User: The target is the probable septum site-determining protein MinC from Alphaproteobacteria.

Target sequence: MFRAVSLAPQAPAAEWLVLLDGALKRDPTLFDDKAVILDVAGLKPSASELESLIAELSTRRLRLLGIEGADSALPPTLPPRLVGGRPQGETLEAPAGPEEKPGVSSLTIEGSVRSGQSIVHPEGDVTVMGSVSSGAEILAGGSIHVYGALRGRAIAGAAKNPRARIYCRKFEPELLGIDRLVRTAEDMGTHLRGQAVQIWSDGGAIKIAALG

Starting minibinder, 66 residues: NSYRIMKQAKELLKKIEKAPPKNEKYRDFAWTFGEMSYNLAKMGKDKAGEMLLEIARQIFAMSLTQ

A model of the two together, with the target as the first chain:
Amino acid sequence: MFRAVSLAPQAPAAEWLVLLDGALKRDPTLFDDKAVILDVAGLKPSASELESLIAELSTRRLRLLGIEGADSALPPTLPPRLVGGRPQGETLEAPAGPEEKPGVSSLTIEGSVRSGQSIVHPEGDVTVMGSVSSGAEILAGGSIHVYGALRGRAIAGAAKNPRARIYCRKFEPELLGIDRLVRTAEDMGTHLRGQAVQIWSDGGAIKIAALG
Amino acid sequence: NSYRIMKQAKELLKKIEKAPPKNEKYRDFAWTFGEMSYNLAKMGKDKAGEMLLEIARQIFAMSLTQ
């Protein structure tokens, strides 16, 4: 069974590929046993540009599962467009290196965050490759991605970024925050507990939705 | 004990205002969490207010040394 990861290249694609090569040099097994979903919404490539990008990814031995964020008029020789948007909460989030470069300092925790631990990263996103235990907390200037159970506390986009999101594979939190908005376990009900979810803010309120 | 949390959050915000920070990003976080703590306690959400107050104190201390 492949785990799917999402890559979101930014223009210009050639520079993004250099960043991807750097990430692969640091960890040649980065995409072993993983299928890749290519989210091209931020790149907006022509069909020709997309074909070139896919060829470049193939030479780096990435296994493309599908493409998101492209116009529906894809050539028939390309991987199928994924229906229903990008998969979330199910997938291991790709390392951020090839995806972002200016103005964001991404922090990845290679494992779980245990009770009594606090991760404070005002500079950007935090990714946790495990669970966030009850009594643990993640405080990020950007988005938070939890590839496990979120049982503790998570505050994304703290004070400055209402567009930040929180993702987790298993939703059991003590407290959520986005920007200046906060919700506690008592405010959230029980119907989404244990599910993979995405969390965002809209209209001055925190929204939570299952991912499938 | 909403009143206690609100009072302590106000005291913290005054300290943050007067202290020259070493790290302005941590200071901004500390200020924001202090304000959030005050507002949560004012809404009667004491558990969340207490959590944010402790977070704000921790980050304020970091802003003076980091």

What is the site like?

Reply: It is mostly strands and loops. Target residues V120, P122, L139, I155 and V182 offer nonpolar surface, while E137, R153 and R180 supply charges. The binder faces them with its second and third helices. All structures and binding outcomes here are computed, not measured.

User: What would you expect from the binder change I59V?

Reply: Much stronger predicted binding. On helix 3, I59 only grazes target L139, whereas the smaller valine lightly touches both V120 and L139. The binder repositions: its Y26 gains a hydrogen bond to the target's V120 backbone, and its K47 a salt bridge with target E186. Trimming the side chain may let the binder settle better. This becomes the best design so far.

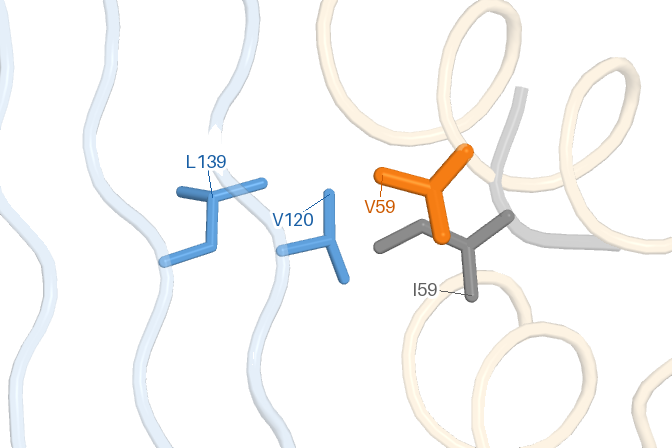
I59V near target V120 and L139, with the old side chain gray, the new one orange and target residues blue. Only one of the repeated predictions is pictured each time, with dashes for its possible hydrogen bonds; only those that persist from model to model count as bonds in the text.

User: Does adding L40F impair binding?

Reply: No, it improves predicted binding. In the I59V design, L40 on helix 2 has no lasting target contact. Phenylalanine rests against target V182, and binder M51 gains contact with target E174, though these contacts alone do not establish the cause. L40F is carried forward.

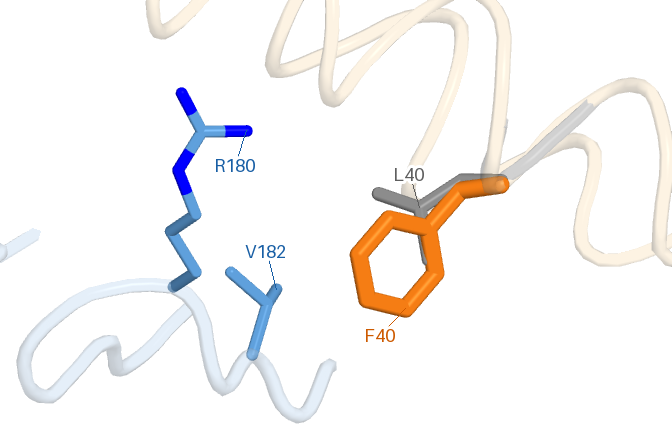
L40F with target R180 and V182, the old binder overlaid on the new pose.

User: Good or bad for binding: K22D?

Reply: Bad, with a large predicted loss. This loop position goes from positive to negative, but neither side chain keeps hold of the target, so the contacts leave the result unexplained. K22 stays.

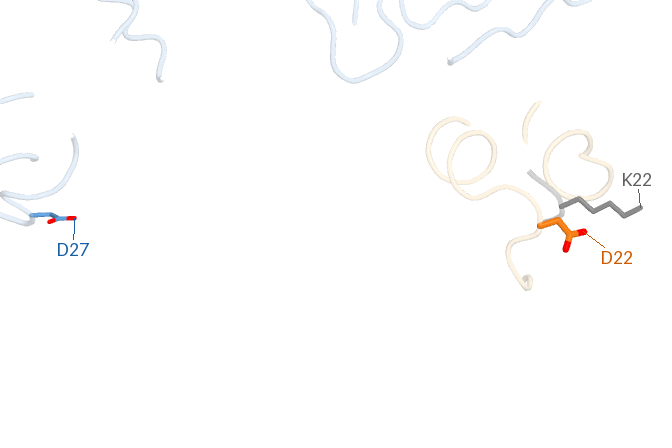
K22D with target D27.

User: Might the L52I variant bind more poorly?

Reply: Yes, much poorer binding is expected. L52 on helix 3 lies against target V182, while isoleucine meets V120 and L139 in a shifted pose. The two are the same size, but isoleucine branches closer to the backbone, so shape probably matters here. Leucine is kept.

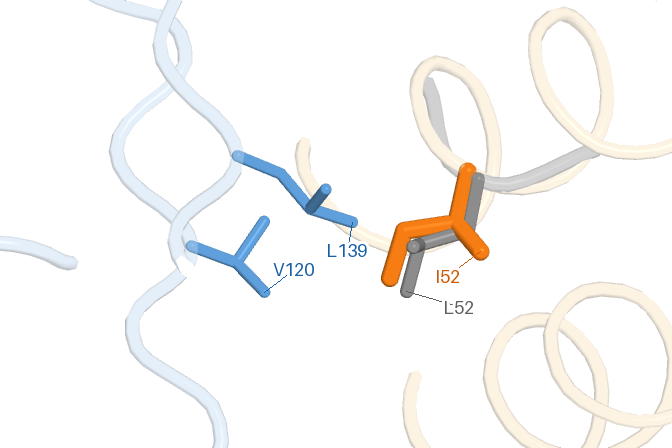
L52I with target V120 and L139, the old binder overlaid on the new pose.

User: What would you expect from N39D/Q58T?

Reply: Expect stronger binding, probably. N39 on helix 2 has no steady partner, whereas aspartate forms a salt bridge with target R180, which binder E35 also pairs with. On helix 3, threonine at 58 skims target S118 and E137, as glutamine does. The new charge pair is a plausible cause, but neither change is tested alone. Both join I59V and L40F in the best design so far.

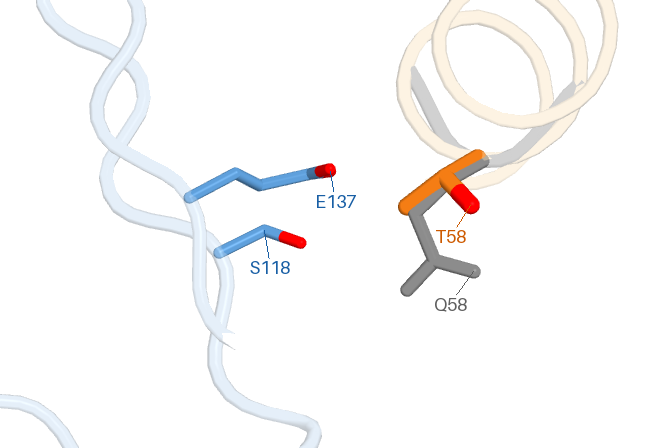
Q58T with target S118 and E137, the old binder overlaid on the new pose.

User: Does F33Y impair binding?

Reply: Yes, predicted binding is badly impaired. F33 on helix 2 sits against target L139, I155 and A158. Tyrosine keeps those contacts and hydrogen-bonds to the backbone of target D179, but the binder moves. Despite some new contacts, its K25, F29 and D39 part from target E123, A140 and R180, respectively. Accommodating the hydroxyl seems to cost more than the hydrogen bond returns, and F33 stays.

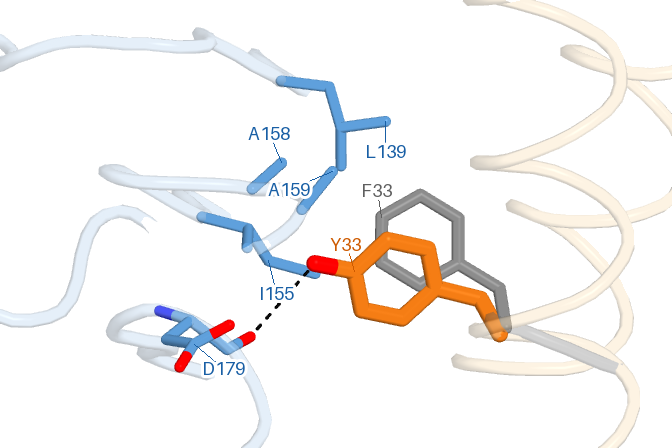
F33Y with target L139, I155, A158 and D179, the old binder overlaid on the new pose.

User: Is F33A good or bad for binding?

Reply: Very bad, by prediction. Alanine loses the ring's contacts with target L139, I155 and A158. The pose shifts, and binder D39 separates from target R180, although salt bridges form elsewhere. Together with the tyrosine variant, this suggests that the patch suits a large, wholly nonpolar side chain. The change is dropped.

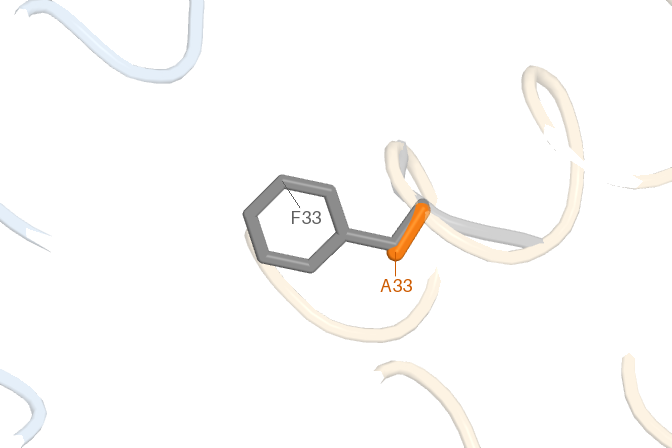
F33A, the old binder overlaid on the new pose, with no target residue near enough to draw.

User: Might I55M be expected to bind more poorly?

Reply: Yes, poorer binding is expected. I55 on helix 3 leans on target L139, and the longer methionine also reaches R153 and I155. Contacts appear outside the main site too, such as binder A61 with target L30. More contacts need not mean a better fit, and methionine's flexibility may carry a cost. I55 remains.

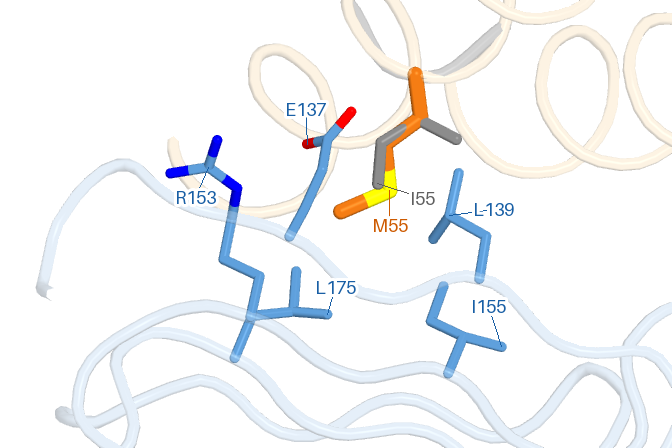
I55M with target L139, R153 and I155, the old binder overlaid on the new pose.

User: What would you expect if Y26R/M51R were applied?

Reply: Much weaker binding, likely. Y26 on helix 2 lies against target V120 and P122 and hydrogen-bonds to the V120 backbone, while M51 on helix 3 touches target L175. The variant cannot be placed reliably, so its contacts are unknown. Charged arginines may suit these nonpolar partners poorly, but their effects cannot be separated. Neither is kept.

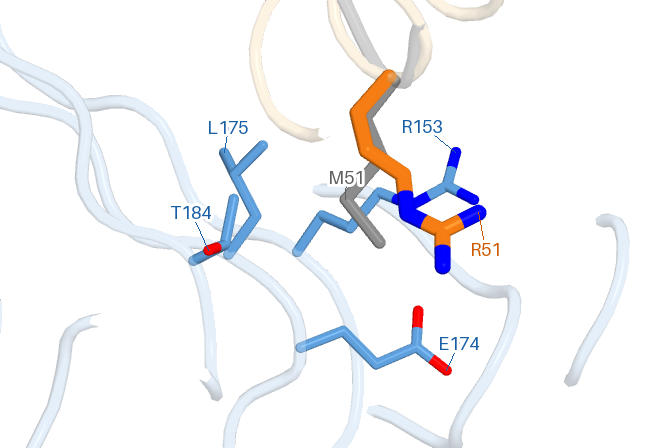
M51R with target R153, E174, L175 and T184.

User: Does F29L impair binding?

Reply: Yes, severely, in the prediction. From helix 2, F29 spreads across target V120, P122, L139, A140, A158 and A159. Leucine retains only P122 and A158. As the binder shifts, its F33 loses target L139 and its D39 loses R180. The broad ring probably anchors the helix in a way leucine cannot, and it stays.

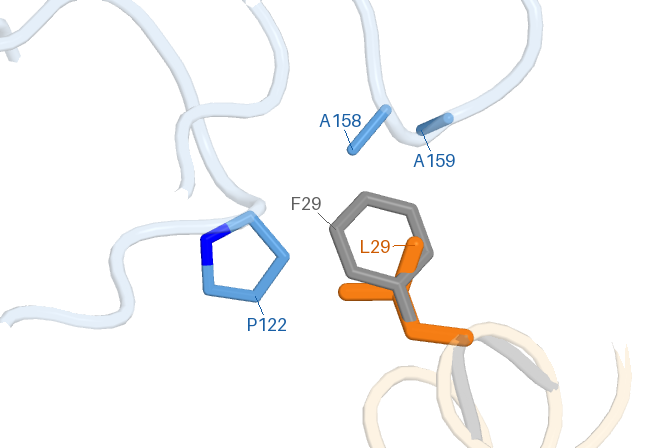
F29L with target P122, A158 and A159, the old binder overlaid on the new pose.

User: Good or bad for binding: M36F?

Reply: Bad, by a wide predicted margin. M36 on helix 2 rests against target R180. With phenylalanine, no trustworthy pose emerges, so there are no new contacts to interpret. A rigid ring may not fit where a flexible chain does. M36 is retained.

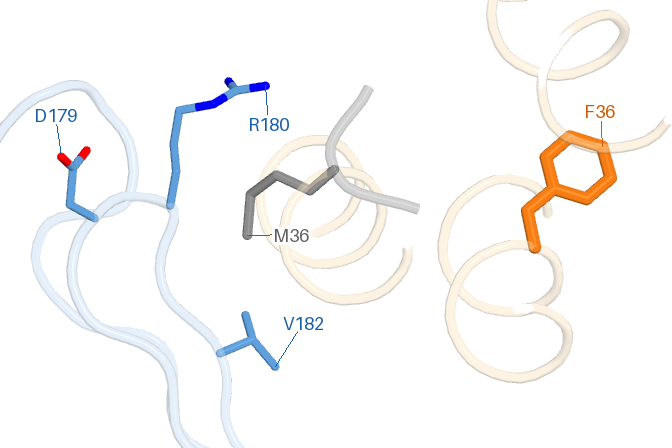
M36F with target D179, R180 and V182, the variant overlaid on the earlier design's pose.

User: Might M36A/A48G bind more poorly?

Reply: Yes, far poorer binding is expected. Alanine at 36 no longer reaches target R180. On helix 3, A48 brushes target V182 and T184, and glycine only T184. The binder shifts, and its Y26 loses the hydrogen bond to target V120. Lost packing or glycine's tendency to loosen helices could each contribute. Both changes are discarded.

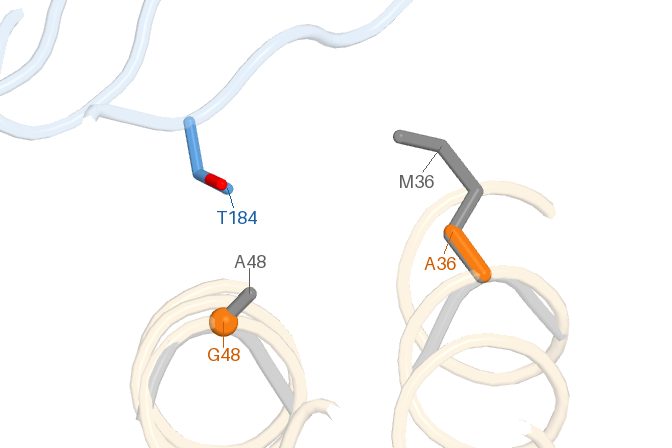
M36A/A48G with target T184, the old binder overlaid on the new pose.

User: What would you expect from Y26L/M36Y?

Reply: Expect much weaker binding. Leucine at 26 still touches target V120 and P122 but has no hydroxyl for the backbone hydrogen bond. Tyrosine at 36 keeps contact with target R180 and adds packing and a backbone hydrogen bond with D179, while binder E35 loses its salt bridge to R180. Either change could be responsible, and neither is adopted.

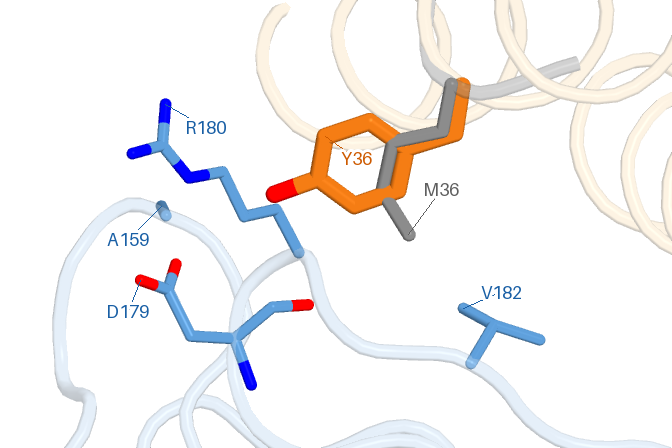
M36Y with target A159, D179, R180 and V182.

User: Does M36Y alone impair binding?

Reply: Yes, it is enough for a large predicted loss, so the previous variant says little about Y26L. Tyrosine again contacts target D179 and R180, with the same hydrogen bond, but the pose shifts and binder E35 and D39 both lose their salt bridges to R180. Slender methionine probably packs against that arginine while leaving room for the acids. It stays.

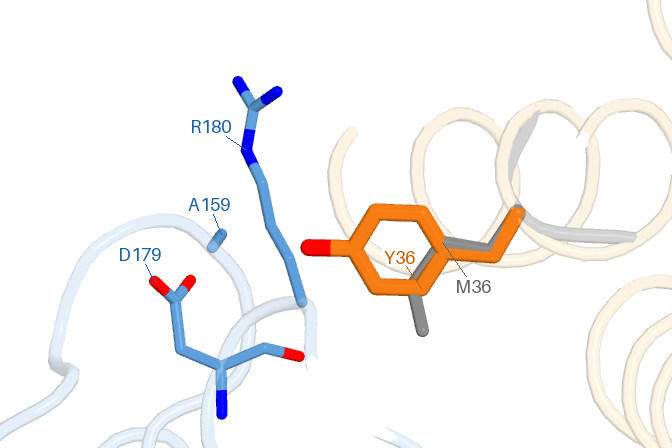
M36Y with target A159, D179 and R180, the old binder overlaid on the new pose.

User: Good or bad for binding: F40N?

Reply: Neither, as predicted binding is about the same. F40 presses against target V182, which asparagine only grazes. Since a small polar residue does about as well, ring packing does not readily explain phenylalanine's earlier advantage over leucine. The best design so far keeps F40.

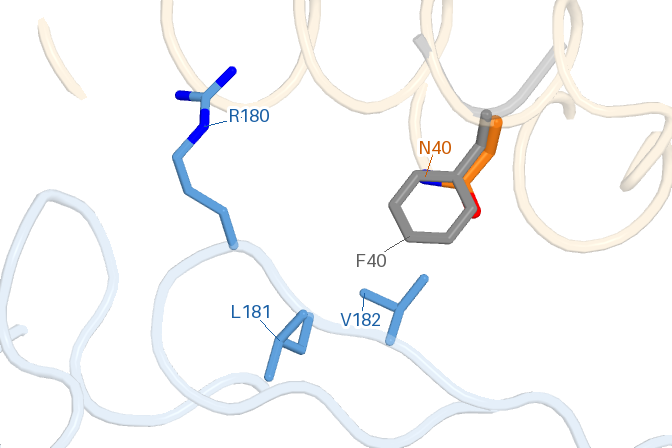
F40N with target R180, L181 and V182.

User: Which design is best overall?

Reply: The one carrying N39D/L40F/Q58T/I59V. It is predicted to bind far better than the start, and its interface is modelled with confidence.

Its sequence: NSYRIMKQAKELLKKIEKAPPKNEKYRDFAWTFGEMSYDFAKMGKDKAGEMLLEIARTVFAMSLTQ

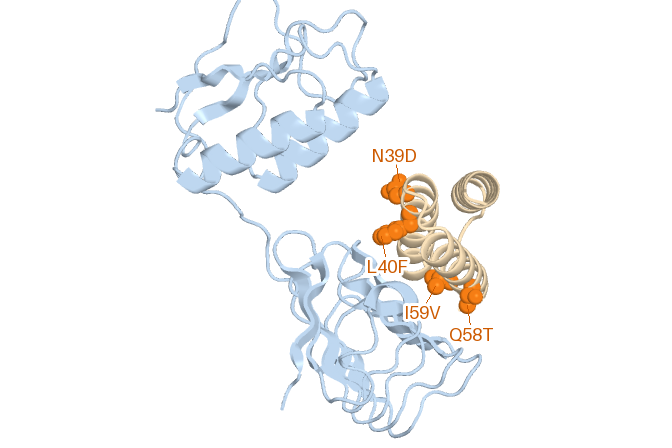
The whole final complex, with the target pale blue, the binder pale orange and side chains that differ from the start as orange spheres.

User: What does this target want from a binder?

Reply: On helix 2, the predictions favor phenylalanines at 29 and 33, covering the nonpolar target surface around P122, L139, I155 and A158. They also favor methionine at 36 against target R180, flanked by the acids E35 and D39, though D39's benefit is seen only alongside T58. Binder Y26 hydrogen-bonds to the target backbone, but is never changed alone.

On helix 3, they favor particular nonpolar shapes: leucine at 52 against target V182, isoleucine at 55 against L139 and valine at 59 against V120. Elsewhere, binder position 40 accepts phenylalanine or asparagine, and lysine is preferred to aspartate at 22 for unclear reasons.

They disfavor shrinking either anchoring phenylalanine, adding a hydroxyl at 33, placing a ring at 36 or introducing arginines at both 26 and 51. An extra hydrogen bond appears to be a poor trade when it disturbs the salt bridges to target R180.